# Fitting an antibody to zinc-containing ferredoxin

The surface this binder covers on an archaeal zinc-containing ferredoxin is made of helices and their neighbouring loops, with nonpolar side chains lying alongside charged ones. The binder is an antibody Fv, a pair of heavy and light variable domains.

Target sequence: MGIDPDFAKKRQKVGTHAGHDVWGPVEPPTKLGIHGTRVAVDFDICIADGACIEVCPVSVYEWLETPGHPTSNKKADPVRENDCICCLACETACPVQAIKVSPP

Starting design: VH: EVQLVQSGAEVKKPGASVKVSCKASGYTFTTYQIHWVRQAPGQGLEWIGGIVTIVGMGVYRRKFQGRVTMTADTSTSTVYMELSSLRSEDTAVYYCARRHAFRGLAVWGQGTLVTVSS VL: DVQVTQSPSSLSASVGDRVTITCRSSQSDLREYGIQELSWYLHKPGKAPQLLIYEASKRASGVPDRFSGSGSGTDFTLTISSLQPEDFATYYCMQHLYYPYTFGQGTKVEIK

Computed backbone of the complex, before any changes:
Amino acid sequence: MGIDPDFAKKRQKVGTHAGHDVWGPVEPPTKLGIHGTRVAVDFDICIADGACIEVCPVSVYEWLETPGHPTSNKKADPVRENDCICCLACETACPVQAIKVSPP
Amino acid sequence: EVQLVQSGAEVKKPGASVKVSCKASGYTFTTYQIHWVRQAPGQGLEWIGGIVTIVGMGVYRRKFQGRVTMTADTSTSTVYMELSSLRSEDTAVYYCARRHAFRGLAVWGQGTLVTVSS
Amino acid sequence: DVQVTQSPSSLSASVGDRVTITCRSSQSDLREYGIQELSWYLHKPGKAPQLLIYEASKRASGVPDRFSGSGSGTDFTLTISSLQPEDFATYYCMQHLYYPYTFGQGTKVEIK
Repeated sequence: MGIDPDFAKKRQKVGTHAGHDVWGPVEPPTKLGIHGTRVAVDFDICIADGACIEVCPVSVYEWLETPGHPTSNKKADPVRENDCICCLACETACPVQAIKVSPP
Repeated sequence: EVQLVQSGAEVKKPGASVKVSCKASGYTFTTYQIHWVRQAPGQGLEWIGGIVTIVGMGVYRRKFQGRVTMTADTSTSTVYMELSSLRSEDTAVYYCARRHAFRGLAVWGQGTLVTVSS
Repeated sequence: DVQVTQSPSSLSASVGDRVTITCRSSQSDLREYGIQELSWYLHKPGKAPQLLIYEASKRASGVPDRFSGSGSGTDFTLTISSLQPEDFATYYCMQHLYYPYTFGQGTKVEIK
């Protein structure tokens, strides 16, 4: 339940978005994959709760519209994952455990 | 209804410390950051810092680093700001505010006057 | 630190006048997806500051439509289309993209 913490060993990089990797499989609009590596959000688990955005002290996330996705029509996109300070507030706050923070 | 209620006015001597409380209600306390802003007499608004309540981590403006500490008590939904080594120029109204992503400081406490006099 | 410069420092205007206050950031407040992290506040003596405008142009809940915001990047404007007696206050802009968050120095609006 939640994001697979070993996603980078099991999934393929299938593209980039806003300067971060996208880990497959991707079949829009219903499968969007995992976005980011240092701060990874599983877009197929994310429900657009927004706690991760509110708690982040360094503003890693922005909303990305994802019309037609079954769990929500927007996702917390880790557009500034390289600014992450590894405080783990976002992992703790996410009610569906869609987020994994990895040290560099 | 979202509310931030601050502790009452304080009178302090130079060199003392002050600890102002900010009690939150009407929302999930750990979801949002609480920031502090002050206004000295005849001056504009000045951002002091903020606290990430879920992990208890403070981020402070450089001029206050070493003199300010922000803490959170999740069991009472209360944030504290402690300012030490008080000087007369620290006389101000101190506000807590809830930070909203992309919106800034959307909900404010009523303010706490701190007077530092010799 | 991002410098935020407000103009004018004060102004006097009559009820019904159009009032314009400007704010300039030394760095762009623009995020990746077009969000401007620039907000406007109203502050009256003895009261807490009140959020008026967020994301440079969006009115906060309960704010009258005579208040509007515009601008992008580094240059921003607050407009009061028809000044009312209750609009007598000091107005601040704040950038909140970069730490430290920085306010403009304020604009005092006096009704005459």

Nothing here is measured; all structures and outcomes are computed predictions. Binder residues are marked heavy or light and numbered sequentially along each chain, not by an antibody scheme. Each variant is built on and compared with the baseline, the best design so far.

## Heavy V55→I

Problem: Would heavy V55→I make the binder better?

Solution: Probably, yes; predicted binding improves. In the heavy chain's second binding loop, CDR-H2, valine rests against target A89. Isoleucine, one carbon larger, also reaches target C87, which may bury more nonpolar surface. The replacement enters the baseline.

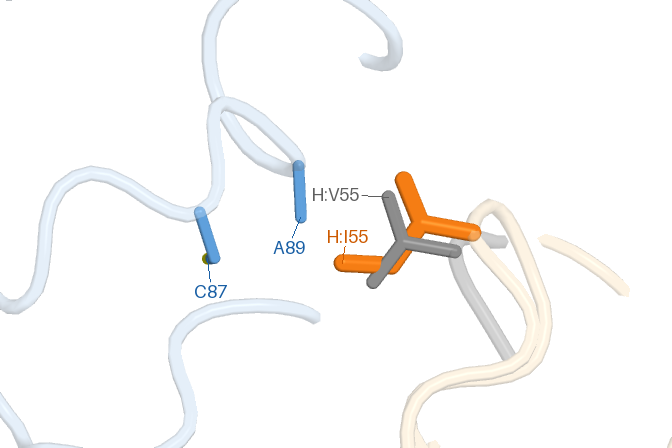
Heavy V55→I beside target C87 and A89, with the old side chain gray, the new one orange and target residues blue. The close-ups each come from a single predicted structure, whose polar contacts are dashed; the text goes by what most predictions agree on, which may be fewer bonds.

## Heavy I54→T, light E32→D and light Y99→W

Problem: If we introduce these three replacements, should we expect the binder to improve?

Solution: No, expect a decline. Heavy I54 lies against target V55, A89, T92 and A93, whereas the smaller, polar threonine keeps only T92. Light W99 loses tyrosine's packing and hydrogen bond with target P57. Light D32 still meets target V79, and its backbone bonds to target E62. Either loss could explain the decline, and the baseline stays.

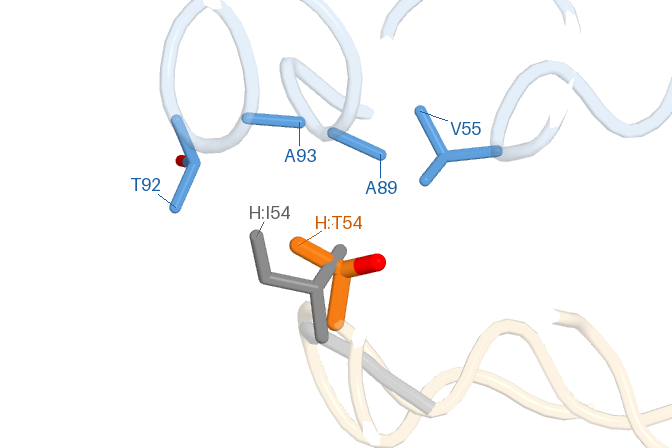
Heavy I54→T with target V55, A89, T92 and A93.

## Light E37→Y

Problem: Would light E37→Y likely compromise the binder's hold on the target?

Solution: Unlikely; the predicted hold tightens greatly. Glutamate at this CDR-L1 position has no steady partner. Tyrosine hydrogen-bonds to target E62 and R80 and leans on R80, which light L97 now touches too. Filling this space and removing a negative charge near target E62 plausibly outweigh some packing lost elsewhere. This variant becomes the baseline.

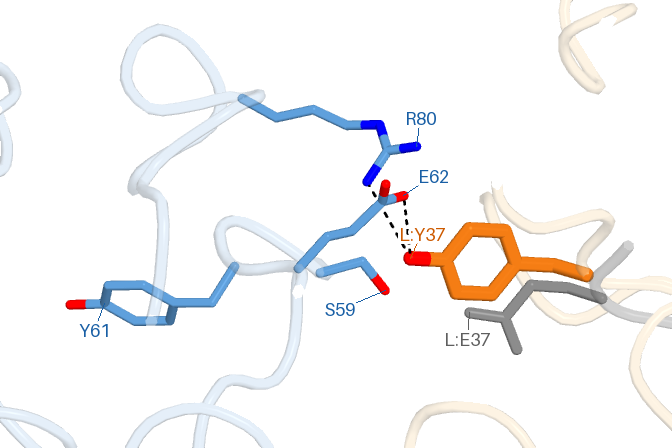
Light E37→Y with target S59, Y61, E62 and R80.

## Heavy T31→N, heavy R99→L and light L97→S

Problem: If you try these together, what outcome for binding do you anticipate?

Solution: A large predicted decline. Heavy R99, in CDR-H3, hydrogen-bonds to the backbone of target E54 and C56, which a leucine side chain cannot do. Heavy N31 keeps target A51 but loses E54, and light S97 gives up target R80. The blame cannot be divided among them, and none is kept.

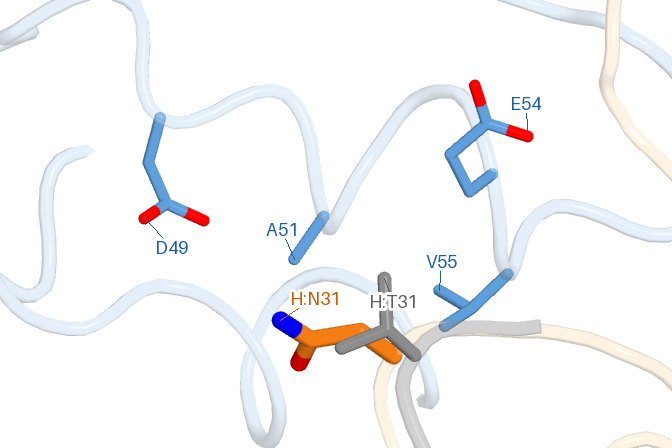
Heavy T31→N with target D49, A51, E54 and V55.

## Light I35→Y

Problem: How does predicted affinity change with light I35→Y?

Solution: It holds steady. Both side chains sit against target E62 from CDR-L1. Nearby light Y33 gains contacts with target A18 and V79, but these bring no clear benefit. The baseline keeps isoleucine.

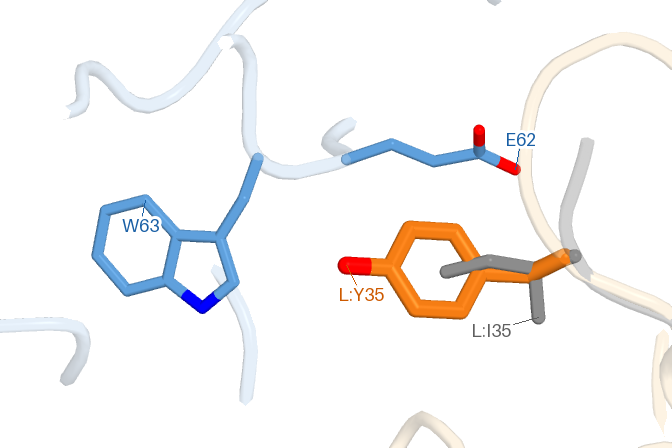
Light I35→Y with target E62 and W63.

## Heavy I55→V, light I35→Y and light Y99→T

Problem: Is this combination likely to strengthen binding?

Solution: No, the prediction is neutral. Heavy V55 loses target C87, light Y35 stays against target E62, and light T99 only grazes target P57, without tyrosine's hydrogen bond. Heavy R99 also loses its bonds to the target backbone. New packing elsewhere, on target A18, E54 and V55, may compensate. The baseline is unchanged.

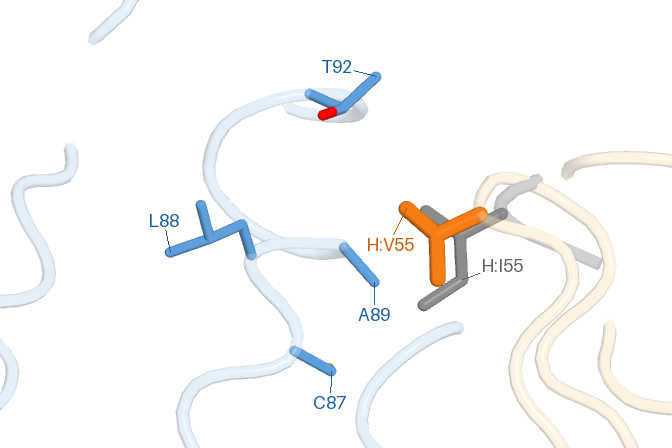
Heavy I55→V with target C87, L88, A89 and T92.

## Heavy V52→I, heavy H100→D and light R31→G

Problem: Would these replacements make the binder better?

Solution: Probably not; predicted binding looks unchanged. Heavy I52 covers target V55 and P57 as valine does. Heavy D100 puts a negative charge near target E54, which histidine only brushes. Light G31 gives up a salt bridge to target E62 but also removes a positive charge beside target R80. These effects may cancel, and nothing is carried forward.

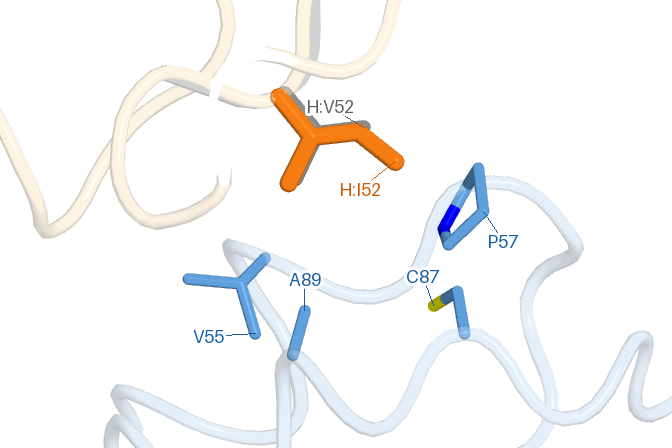
Heavy V52→I with target V55, P57, C87 and A89.

## Heavy T31→W, heavy I54→Y and light R31→W

Problem: If we introduce these aromatic side chains, should we expect improvement?

Solution: No, expect a steep decline. In the baseline, heavy T31 meets target A51 and E54, heavy I54 fits the patch around target A89, and light R31 pairs with target E62. The variant cannot be placed reliably on the target, so its contacts are unknown and crowding by the rings is only a guess. The baseline stands.

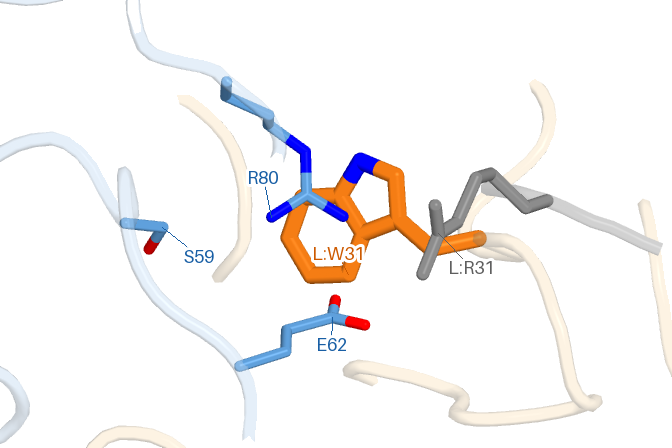
Light R31→W with target S59, E62 and R80, the variant laid onto the baseline's pose.

## Light L97→P

Problem: Would light L97→P likely compromise the binder's hold?

Solution: Yes, the predicted hold weakens. Leucine in CDR-L3 lies against target R80, while proline meets target S59 instead. Light Y37 also loses both its hydrogen bond and its packing with R80, suggesting that leucine supports this arrangement or that proline's rigid backbone disturbs it. Leucine stays.

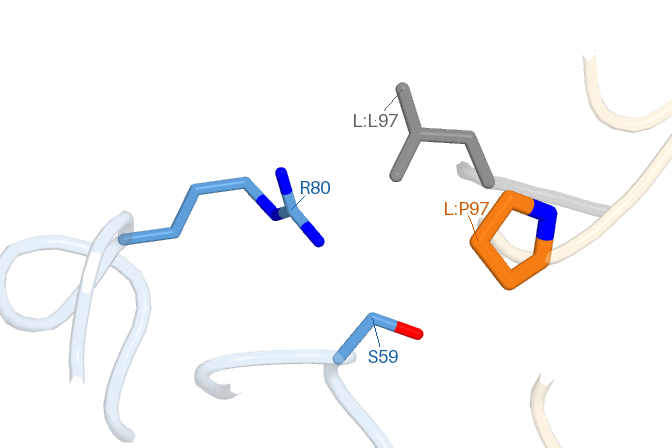
Light L97→P with target S59 and R80.

## Heavy I54→W, heavy H100→N and light I35→H

Problem: If you try this set, what do you anticipate for binding?

Solution: A large predicted decline. The variant alters heavy I54 on the nonpolar patch, heavy H100 at the edge of target E54, and light I35 against target E62. No trustworthy model of the complex results, so new contacts cannot explain the outcome. A bulky ring at heavy 54 is again a suspect, though not isolated. The baseline is retained.

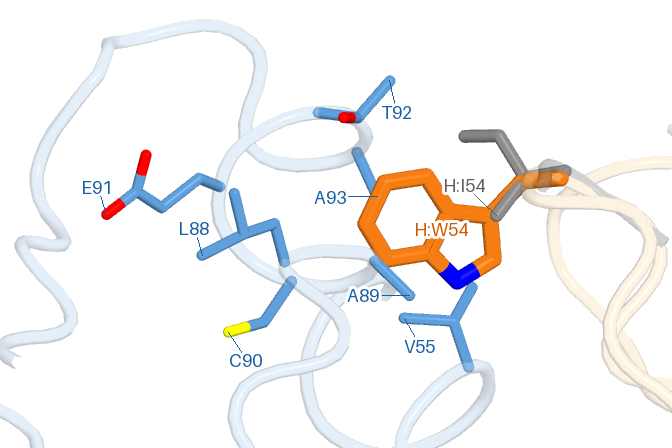
Heavy I54→W with target V55, A89, T92 and A93, the variant laid onto the baseline's pose.

## Light Y37→Q

Problem: What happens to predicted affinity with light Y37→Q?

Solution: It falls sharply. Tyrosine's hydrogen bonds to target E62 and R80 disappear, glutamine only skims target S59 and R80, and the binder shifts position. Glutamine can form hydrogen bonds, but it seems to lack the bulk and rigidity that suit this site. The baseline keeps tyrosine.

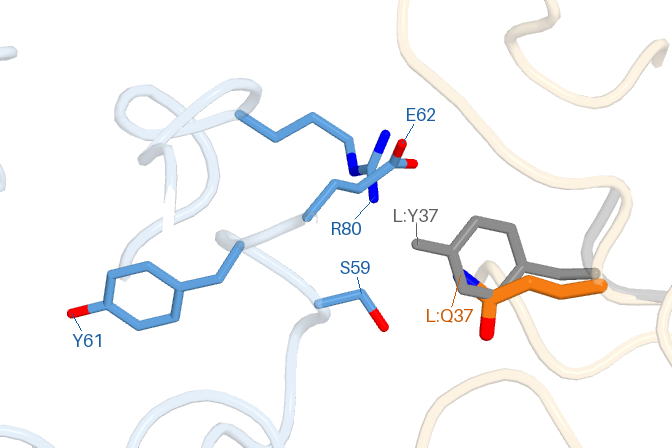
Light Y37→Q with target S59, Y61, E62 and R80.

## Heavy T31→F, light I35→K and light Y37→E

Problem: Are these replacements likely to strengthen binding?

Solution: No, they are predicted to weaken it. Heavy F31 adds target D49 and G50 to threonine's contacts, but light K35 scarcely reaches target E62, and light E37 loses tyrosine's bonds to target E62 and R80. Given the single replacements at light 37, losing that tyrosine is the likeliest cause. The variant is set aside.

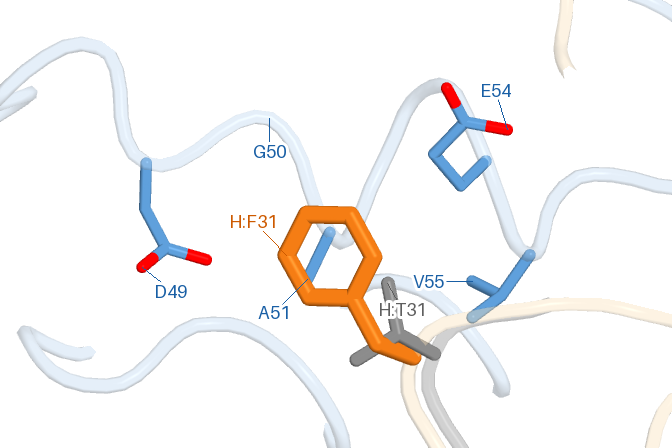
Heavy T31→F with target D49, G50, A51, E54 and V55.

## Light R31→G, light I35→Y and light Y99→L

Problem: Would these light-chain replacements make the binder better?

Solution: Probably, yes; predicted binding improves. Light G31 sheds both the salt bridge to target E62 and the like charge near target R80. Light Y35 stays against E62, and light L99 trades tyrosine's bond to target P57 for a faint touch on P57 and V58. Meanwhile, light E32 gains packing on target A18 and bonds to E62 through its backbone, and heavy A101 settles against target E54.

Glycine may let CDR-L1 seat better, but both it and light Y35 also appear in neutral variants, so no single replacement earns the credit. All three enter the baseline.

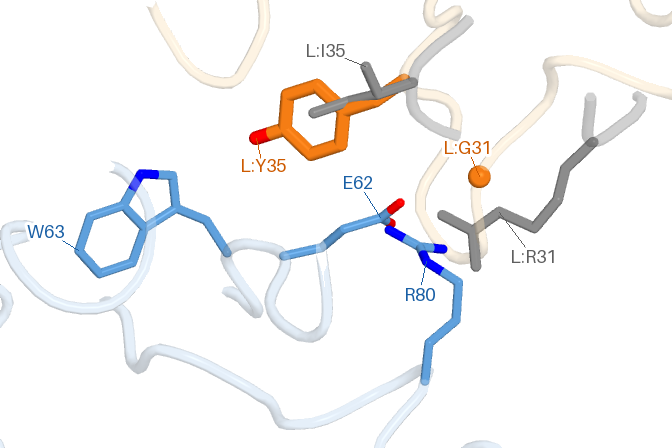
Light R31→G and I35→Y with target E62, W63 and R80, the old binder laid onto the new pose.

## Light G31→S

Problem: If we introduce light G31→S, should we expect the binder to improve?

Solution: No, expect no meaningful change. Serine hydrogen-bonds to target E62, which glycine hardly touches. However, light E32 loses its backbone bond to that residue, and some heavy-chain packing on target E54 goes. The exchange appears even, and glycine stays.

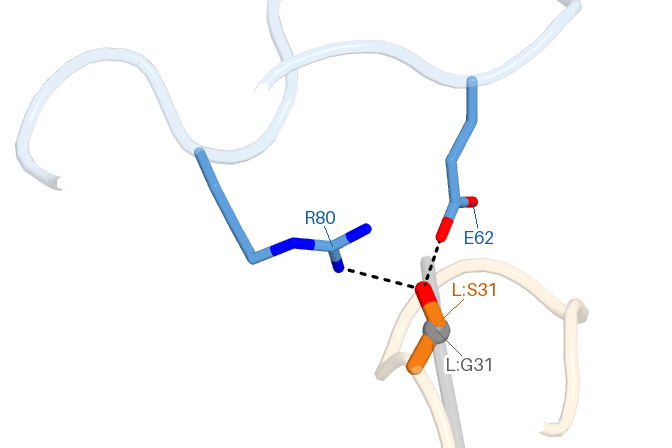
Light G31→S with target E62 and R80.

## Light Y98→H

Problem: Would light Y98→H likely compromise the binder's hold?

Solution: Unlikely; the predicted hold stays about the same. This CDR-L3 tyrosine only brushes target D83, and histidine finds no lasting contact, so the position seems peripheral. Heavy R99 loses its bond to the backbone of target C56 without evident cost. The baseline is unchanged.

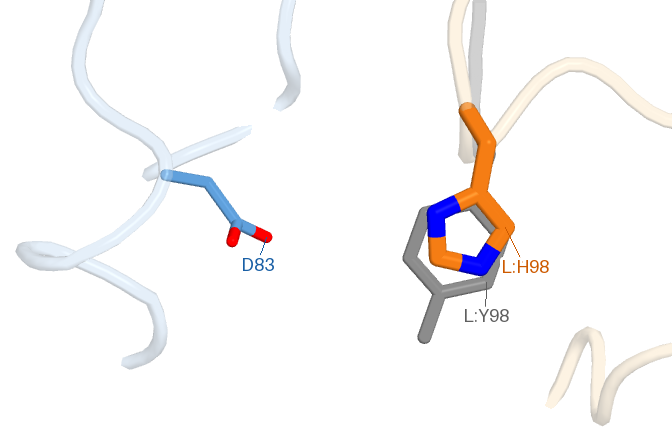
Light Y98→H with target D83.

## Heavy I55→V

Problem: If you try heavy I55→V on its own, what outcome do you anticipate?

Solution: Essentially no change in predicted binding. Valine keeps target A89 and loses C87, while heavy M57 gains target I85 and heavy Q33 gains target P57. Isoleucine's earlier advantage thus seems to depend on the rest of the interface. It remains in the baseline.

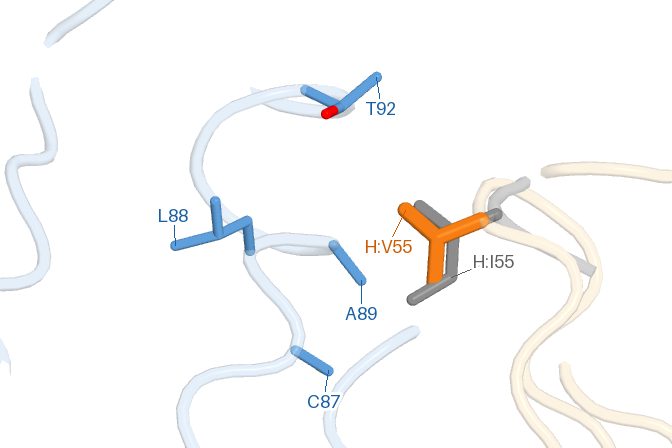
Heavy I55→V with target C87, L88, A89 and T92.

## Light Y37→F

Problem: Is light Y37→F likely to strengthen binding?

Solution: No, it is predicted to be neutral. Lacking the hydroxyl, phenylalanine loses the hydrogen bonds to target E62 and R80 and only grazes both. Since glutamine and glutamate fare much worse here, albeit in earlier designs, the ring may matter more than the bonds. The contacts alone do not show why. Tyrosine stays.

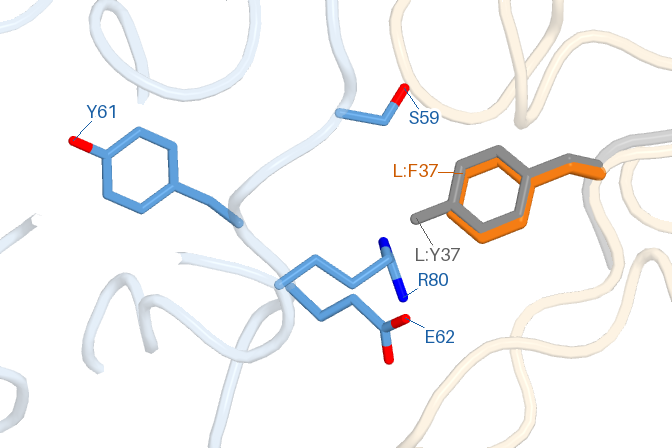
Light Y37→F with target S59, Y61, E62 and R80.

## The final design

The best design overall carries heavy V55→I and light R31→G, I35→Y, E37→Y and Y99→L. It is predicted to bind far better than the starting design, and its interface is modelled with confidence.

Final sequence: VH: EVQLVQSGAEVKKPGASVKVSCKASGYTFTTYQIHWVRQAPGQGLEWIGGIVTIIGMGVYRRKFQGRVTMTADTSTSTVYMELSSLRSEDTAVYYCARRHAFRGLAVWGQGTLVTVSS VL: DVQVTQSPSSLSASVGDRVTITCRSSQSDLGEYGYQYLSWYLHKPGKAPQLLIYEASKRASGVPDRFSGSGSGTDFTLTISSLQPEDFATYYCMQHLYLPYTFGQGTKVEIK

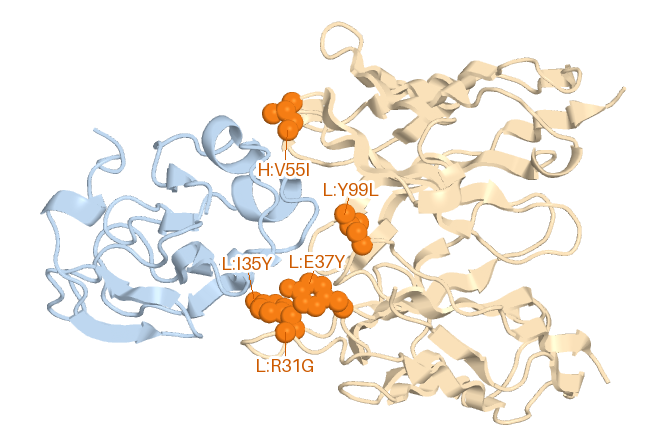
The whole final complex, with the target pale blue, the binder pale orange and side chains that differ from the start as orange spheres.

## What this target wants from a binder

Around target E62 and R80, the predictions favor an aromatic ring at light 37, either tyrosine or phenylalanine, with leucine at light 97 lying against R80. Light G31, Y35 and L99 are favored as a set, and serine serves about equally at light 31. Light Y33 hydrogen-bonds to target H17 and D77, though no variant tests it.

On the largely nonpolar patch of target V55, C87, A89, T92 and A93, the predictions favor branched aliphatic side chains: isoleucine at heavy 54, and isoleucine or valine at heavy 52 and 55. Nearby, heavy Q33 and R99 offer hydrogen bonds to the target backbone, small heavy T31 sits against target A51 and E54, and heavy A101 and F102 cover target I53. These last roles rest mainly on modelled contacts.

The predictions argue most directly against glutamate or glutamine at light 37 and proline at light 97. Threonine or large rings at heavy 54, larger side chains at heavy 31 and leucine at heavy 99 also look best avoided, although each appears only alongside other replacements.